Student: How does a nanobody hold on to a helical surface crowded with arginines, lysine and acidic side chains, with only small hydrophobic residues between them? The target is a bacterial protein containing a threonyl-tRNA synthetase editing domain.

Target: MKLLMFYAHDFWYRTHERVLETVPDVPSEETHREIAVIFYHAEETDRDREDKVAVKWVKNAKWLARKFGTQRILLHSFNHLASTKAPADVARRLAAVVRDRLERTGFTVSETPFGYQNEWKIHVSGDSLAKVFKEI

Starting nanobody: QVQLQESGGGLVQAGGSLRLSCAVSGITVSRNGMYWYRQAPGKQRELVAIILVRGNIFYADSAKGRFTISRDNTKNTVYLQMDNLKPEDTAVYYCNAYVGDSDYWGQGTQVTVSS

The two are predicted to dock like this:
């Protein structure tokens, strides 16, 4: 799994195109402020280690959010960080588990719609730790 | 204190059914993600089923179409209904909850499926 993580003063997205026919056709547009934004790419090998991936993903998300004093986390599927891609059901299950664990520990979690191409704009903080890449 | 107690294991013939129960105390099953795992002799513990707070349900490929996870919020209990059992389902089955930053496990219940 690859994570590209940002602390953002502002994150906006709008659904552009549904690319998975099995997901609902429910367009959305949201703005989030002072938020940890986590771009994630599930890889083919993650299907054999989902419990370890979920633990590491939760740890990194909490670390970033706590570092910048926010309780808000956004998860964004972003399949541009690696050469392989996990099956969609693996990626959705991992994200659902991670969301559940984060919410149980006091974080407010948002997600961009899975199975969409999304238009987005991000105002990343200038702090050196506001941009972190992790291989988990 | 969080405690998980599995029951309902036993010996069953292939093609048979069992219902496992996990009685939970110290937390509520409606406010926590609940998990079933199993471990066969000489193998690593593997995921079987998940029920999340939001009601999302997931199964391992080996369990899909045969096993059903559910919960009873009034009894604070999680269930695993296992149908069309196969010898490869023979394992100790564990109930699990992830609470705060810690995993909590039951003692396990043995399921043995004879051919």
């Amino acid at each position: 799994m690859k994570l590209l993580m940002f602390y953002a003063h502002d994150f906006w997205y709008r659904t552009h195109e549904r690319v998975l026919e099995t997901v609902p056709d429910v367009p959305s547009e949201e703005t989030h402020r002072e938020i940890a934004v986590i771009f994630y790419h599930a890889e083919e090998t993650d299907r054999d280690r989902e419990d370890k991936v979920a633990v590491k993903w939760v740890k990194n998300a909490k670390w970033l959010a706590r570092k910048f004093g926010t309780q808000r986390i956004l998860l964004h599927s972003f399949n541009h960080l690696a050469s392989t891609k996990a099956p969609a059901d693996v990626a959705r299950r991992l994200a659902a588990v991670v969301r559940d664990r984060l919410e149980r520990t006091g974080f407010t979690v948002s997600e961009t719609p899975f199975g969409y191409q999304n238009e987005w704009k991000i105002h990343v903080s200038g702090d050196s730790l506001a941009k972190v890449f992790k291989e988990i | 204190q969080v405690q998980l107690q599995e029951s309902g294991g036993g010996l069953v013939q292939a093609g048979g059914s069992l219902r496992l129960s996990c009685a939970v105390s110290g937390i509520t099953v409606s406010r926590n993600g609940m998990y079933w795992y199993r471990q066969a002799p000489g193998k690593q513990r593997e995921l079987v089923a998940i029920i999340l707070v939001r009601g999302n349900i997931f199964y391992a490929d080996s369990a899909k179409g045969r096993f059903t996870i559910s919960r009873d919020n009034t009894k604070n209990t999680v269930y695993l209904q296992m149908d069309n059992l196969k010898p490869e389902d023979t394992a100790v089955y564990y109930c699990n909850a992830y609470v705060g930053d810690s995993d909590y496990w039951g003692q396990g219940t043995q399921v043995t499926v004879s051919s």

Tutor: It has to match a mixed pattern of charges while finding nonpolar surface to rest against. All the structures and outcomes we discuss are computed, and none is measured. Numbering runs sequentially along each chain, without an antibody numbering scheme.

Student: What does the substitution G33N do in the binder's CDR1?

Tutor: Predicted affinity is lower. Gly33 only grazes the target's Asp100, and the asparagine version has no reliable pose. There may be little room for a side chain here.

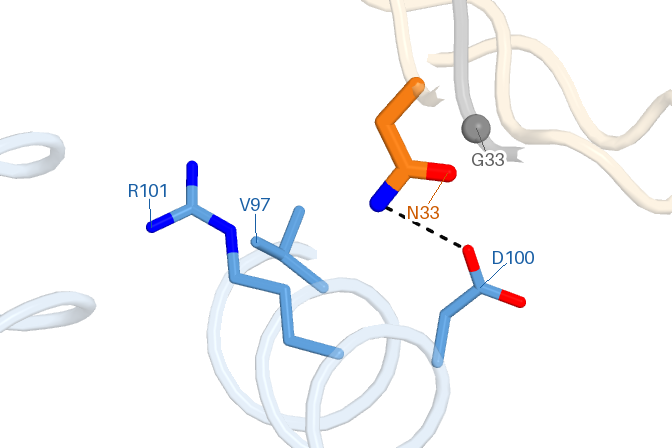
G33N near target Val97, Asp100 and Arg101, with the old side chain gray, the new one orange and target residues blue. In every panel, a dashed line is a polar contact in that particular model; the description keeps to bonds found in a majority of the models.

Student: What about F58H in CDR2 with Y98F in CDR3?

Tutor: The modelled interaction gets weaker, and the binder's placement becomes uncertain. In the starting design, Phe58 lies against the target's Arg93 and Ala96, and Tyr98 against its Arg101. Histidine is more polar than phenylalanine, while Y98F removes a hydroxyl. Either could matter.

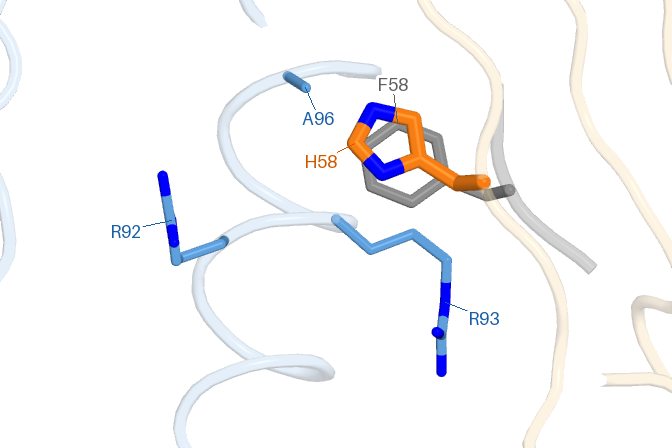
F58H beside target Arg92, Arg93 and Ala96.

Student: And F58G together with G100L?

Tutor: That pair is predicted to diminish binding. Glycine removes the ring covering the target's Arg93 and Ala96. Leucine adds bulk where the binder's Gly100 only brushes target Lys62 and Thr105. Without a trustworthy pose, the new contacts are unknown.

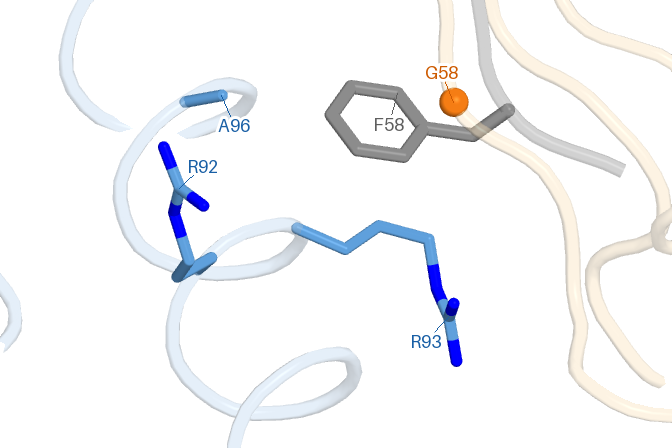
F58G beside target Arg92, Arg93 and Ala96.

Student: Suppose the candidate carries Y35K and F58L.

Tutor: Predicted affinity drops, and no convincing pose emerges. The binder's Tyr35, in CDR1, hydrogen-bonds to target Arg101, so lysine could bring two positive charges together. Leucine keeps position 58 hydrophobic but lacks the flat ring. Their effects cannot be separated.

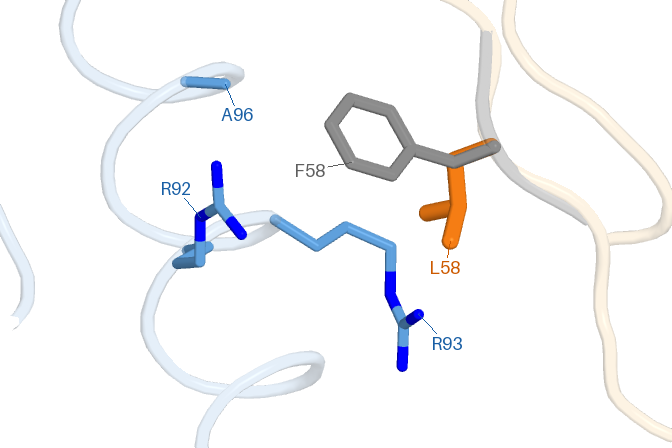
F58L, laid onto the earlier design's pose, beside target Arg92, Arg93 and Ala96.

Student: How does L52F fare in CDR2?

Tutor: It weakens the modelled interaction and leaves the pose in doubt. Leu52 nestles against the target's Ala96, Val97 and Asp100. Phenylalanine is hydrophobic too, but its larger, rigid ring may not fit.

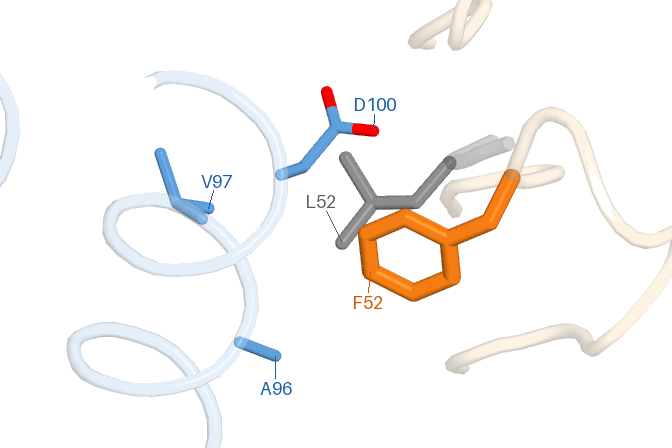
L52F against target Ala96, Val97 and Asp100.

Student: And L52P at the same position?

Tutor: Predicted affinity is again lower, with no dependable pose. Proline has less reach toward that patch and constrains the backbone. Both replacements suggest that leucine's particular shape matters.

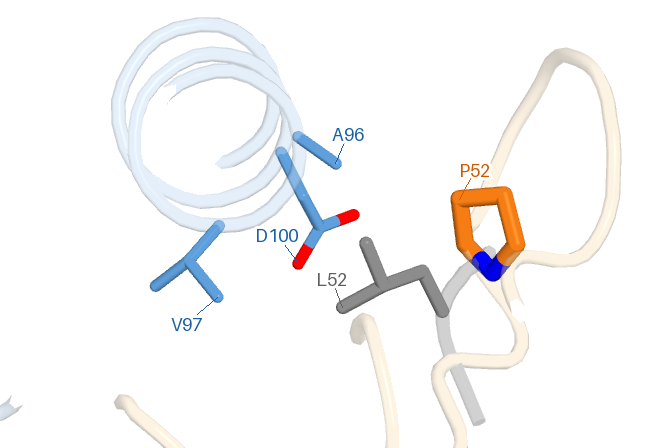
L52P against target Ala96, Val97 and Asp100.

Student: What happens with R31G in CDR1 and D103N in CDR3?

Tutor: The modelled interaction gets much stronger. Arg31 makes a backbone hydrogen bond to target Arg104, but also holds its positive charge close to that arginine. Gly31 gives up both and scarcely meets it. The binder's Asp103 has no steady contact, whereas neutral Asn103 lightly touches target Asp51. Relief of repulsion is plausible at either end, though neither substitution is isolated. This becomes the best design so far, and both carry forward.

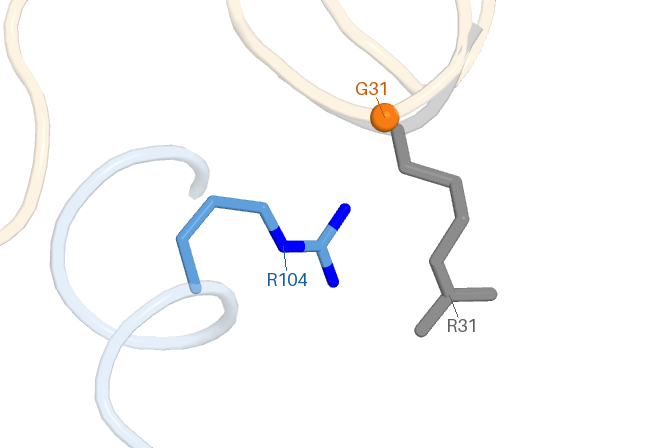
R31G beside target Arg104.

Student: From there, what do F58D and D101E do?

Tutor: They are predicted to diminish binding sharply, and the pose is unreliable. Aspartate replaces the ring on target Arg93 and Ala96 with a small charged group. The binder's Asp101 forms a salt bridge with target Lys62; glutamate keeps the charge, but its extra length might disturb the geometry.

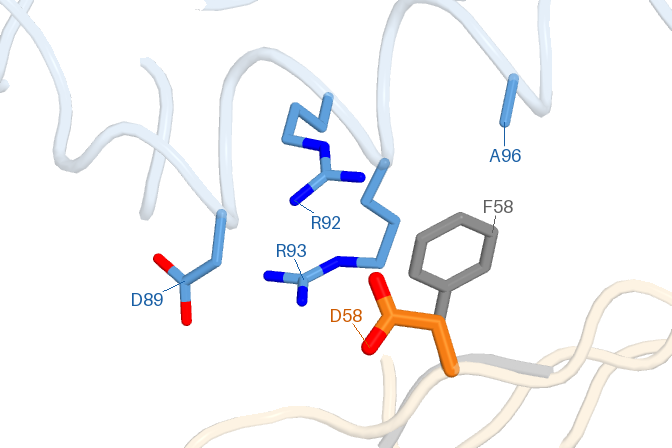
F58D among target Asp89, Arg92, Arg93 and Ala96.

Student: How about G31D with F58W?

Tutor: Predicted affinity is far lower. An acid near target Arg104, which Gly31 only skims, sounds attractive, and tryptophan keeps position 58 aromatic. Yet the complex has no credible pose. The bigger ring may crowd the helix, or the loop may need glycine's flexibility, but no contacts settle it.

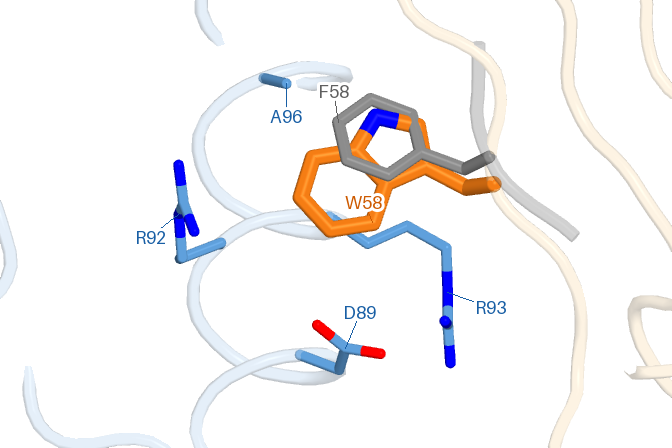
F58W among target Asp89, Arg92, Arg93 and Ala96.

Student: What does Y98Q do alone?

Tutor: The modelled interaction becomes much weaker, with no settled pose. In the best design so far, Tyr98 rests on the target's Val55 and Arg101. Glutamine can hydrogen-bond but offers no broad, flat face, so the ring is probably what this spot needs.

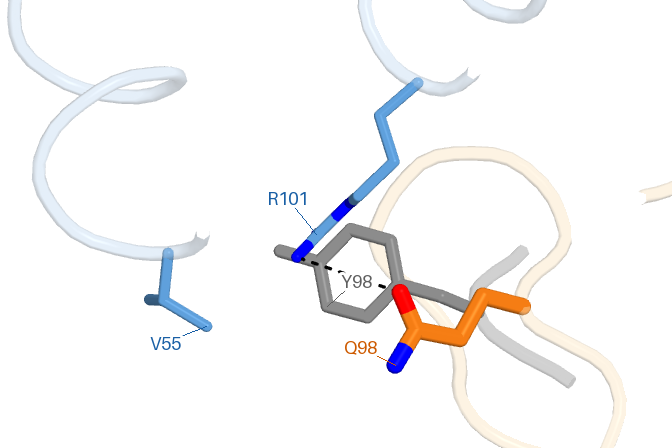
Y98Q beside target Val55 and Arg101.

Student: And F58V combined with Y98K?

Tutor: Predicted affinity falls steeply, and the placement cannot be trusted. Both rings go, one from target Arg93 and Ala96, the other from Val55 and Arg101. Valine may be too short, and lysine could be repelled by Arg101.

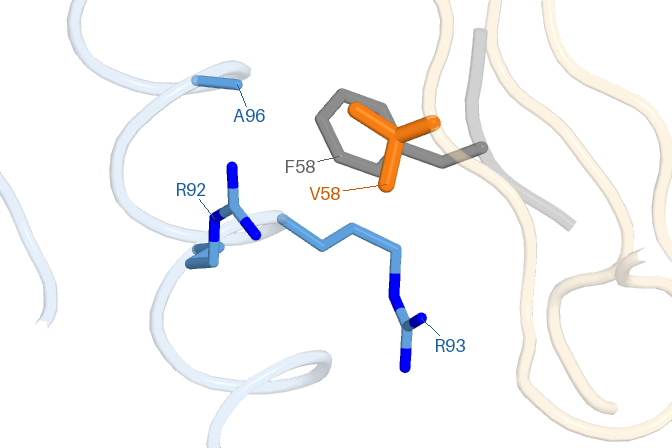
F58V beside target Arg92, Arg93 and Ala96.

Student: What comes of V53T in CDR2?

Tutor: It is predicted to boost binding. Val53 hydrogen-bonds through its backbone to target Asp100 and leans on both Asp100 and Arg104. Threonine keeps the backbone bond and the Arg104 contact, and adds a side-chain hydrogen bond to Asp100. It has nearly valine's shape, so the gain likely comes from offering the carboxylate a hydroxyl in place of a methyl. Thr53 joins the best design so far.

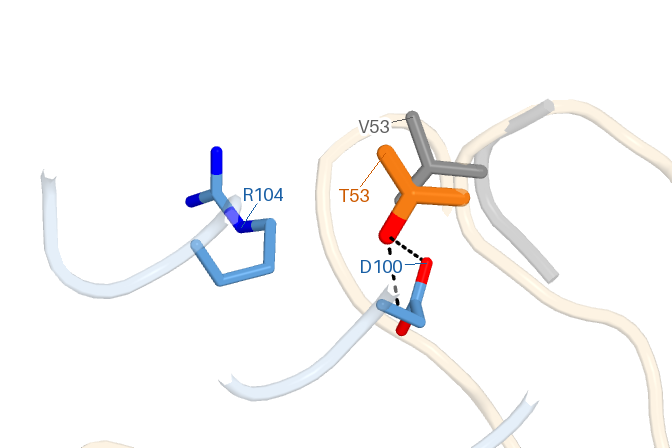
V53T beside target Asp100 and Arg104.

Student: What if T53V is paired with Y98F?

Tutor: The modelled interaction gets weaker. Valine loses the side-chain hydrogen bond to target Asp100, while Phe98 sits on target Val55 and Arg101 just as tyrosine does. Undoing the threonine gain could account for the decline, although a cost from tyrosine's missing hydroxyl remains possible.

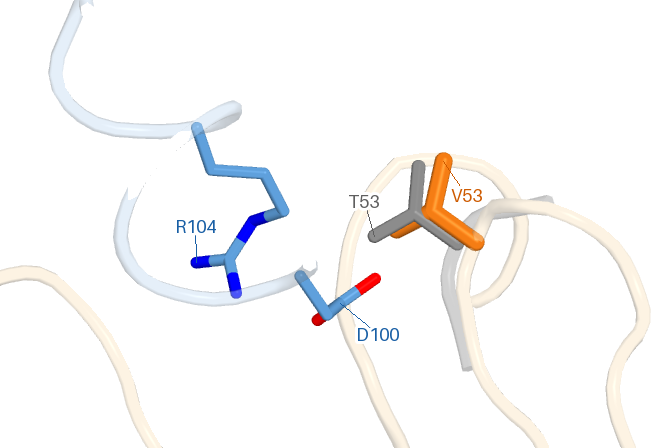
T53V beside target Asp100 and Arg104.

Student: How do N32Q and F58Q fare together?

Tutor: Predicted affinity is much lower. In CDR1, Gln32 presses against target Arg104, which Asn32 only brushes at this stage. Gln58 still meets target Arg93 but loses Ala96, and the binder's Leu47 now touches Arg93 as well. Uncovering Ala96 may be costly, though the longer residue at 32 could contribute. Evidently, added contacts need not improve a design.

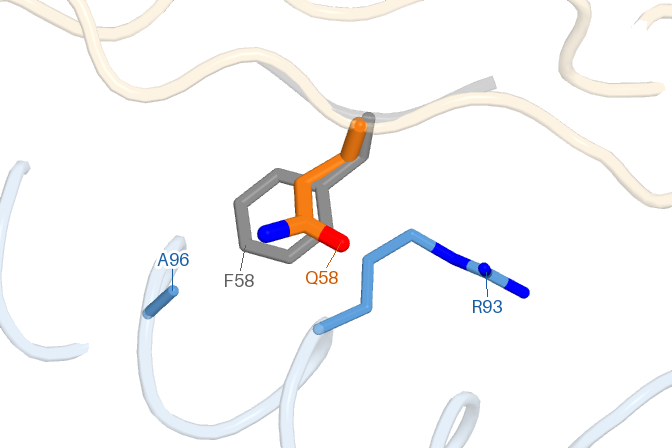
F58Q beside target Arg93 and Ala96.

Student: What about N56E in CDR2 with G100D in CDR3?

Tutor: This candidate has higher predicted affinity. Asn56 hardly reaches target Ala96, whereas Glu56 forms a salt bridge with target Arg99, and the binder's Arg54 now lies against Arg99 too. The binder's new Asp100 has no steady contact, losing glycine's faint touch on target Lys62 and Thr105. The bridge is the likelier explanation, perhaps easing the approach of the two arginines, but it is not isolated. Both substitutions enter the best design so far.

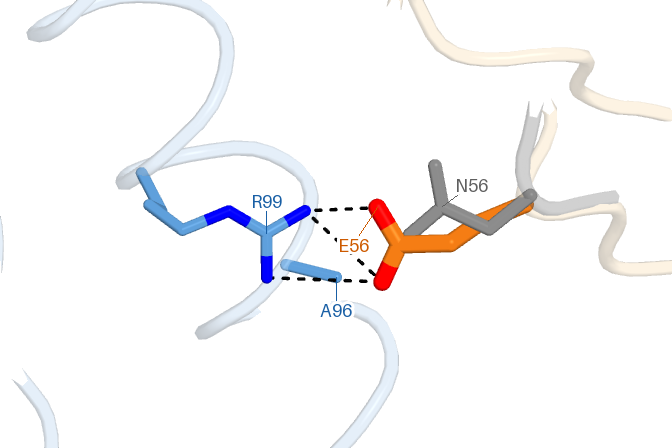
N56E beside target Ala96 and Arg99.

Student: And G31R with E56Q?

Tutor: Together they are predicted to diminish binding. Arg31 regains its backbone hydrogen bond to target Arg104, but neutral Gln56 loses the salt bridge to target Arg99 and only grazes Ala96. The binder's Arg54 also stops resting on Arg99. That fits a role for negative charge at 56, though the restored positive charge at 31 may share responsibility.

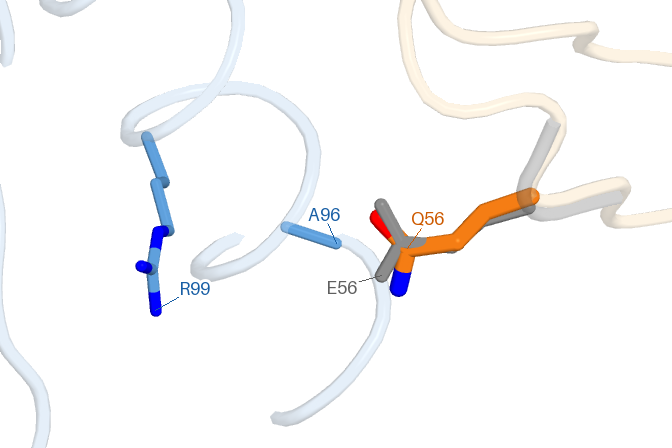
E56Q beside target Ala96 and Arg99.

Student: What do Y35F and F58D do?

Tutor: The modelled interaction weakens. Phe35 keeps tyrosine's contact with target Val97 but cannot hydrogen-bond to Arg101. Asp58 stays against target Arg93 and forms a salt bridge with it, and the backbone of the binder's Tyr59 gains a hydrogen bond to the same arginine. The Ala96 contact disappears, however. The new polar bonds apparently do not repay the combined loss of hydroxyl and ring.

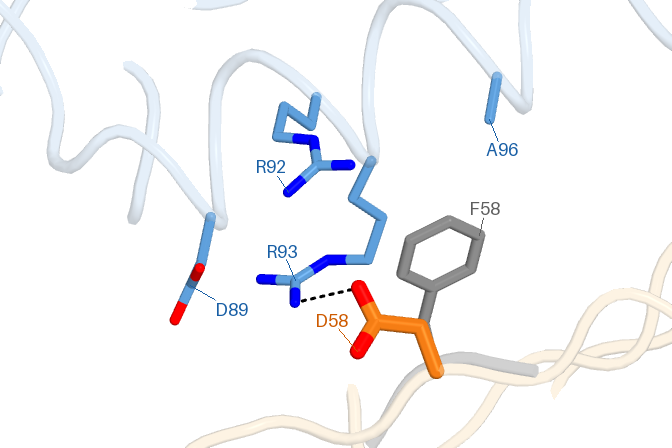
F58D among target Asp89, Arg92, Arg93 and Ala96.

Student: Which design is best overall?

Tutor: The one carrying R31G, V53T, N56E, G100D and D103N. Its predicted affinity is far higher than the starting nanobody's, and its interface is modelled with confidence.

Final nanobody: QVQLQESGGGLVQAGGSLRLSCAVSGITVSGNGMYWYRQAPGKQRELVAIILTRGEIFYADSAKGRFTISRDNTKNTVYLQMDNLKPEDTAVYYCNAYVDDSNYWGQGTQVTVSS

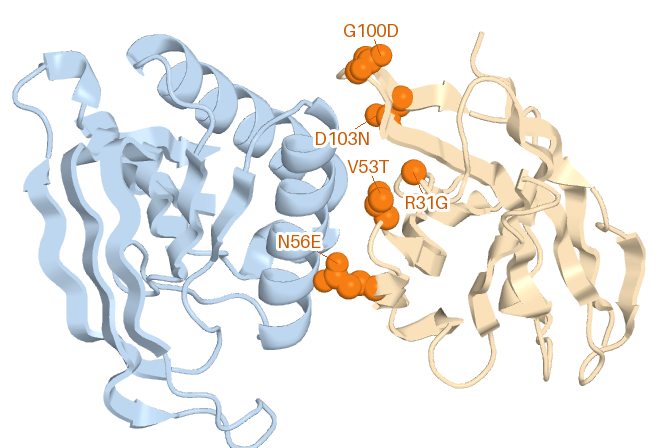
The whole final complex, with the target pale blue, the binder pale orange and side chains that differ from the start as orange spheres.

Student: So what does this target want from a binder?

Tutor: The predictions favor a close-fitting nonpolar core. The binder's Leu52 covers target Ala96 and Val97, Ile50 meets Arg93, and Phe58 spans Arg93 and Ala96. Every candidate replacing Phe58 fares worse, although each carries a second substitution. Position 98 seems to need an aromatic ring against target Val55 and Arg101, while tyrosine at 35 both touches Val97 and hydrogen-bonds to Arg101.

Around that core, they favor matched polar partners. Thr53 offers a hydroxyl to target Asp100, and in the final model Asn32 and Asn103 hydrogen-bond to target Arg104 and Asp51, respectively. Salt bridges join binder Glu56 to target Arg99, binder Arg54 to Glu103, binder Lys64 to Asp89 and binder Asp101 to Lys62. Some like charges remain close, with binder Arg54 near target Arg99 and binder Asp61 near target Asp89.

The predictions favor keeping glycine at 31 and 33. They argue against reshaping Leu52 or trading the rings at 58 and 98 for polar or smaller side chains and, more tentatively, against placing positive charge next to the target's Arg101 or Arg104.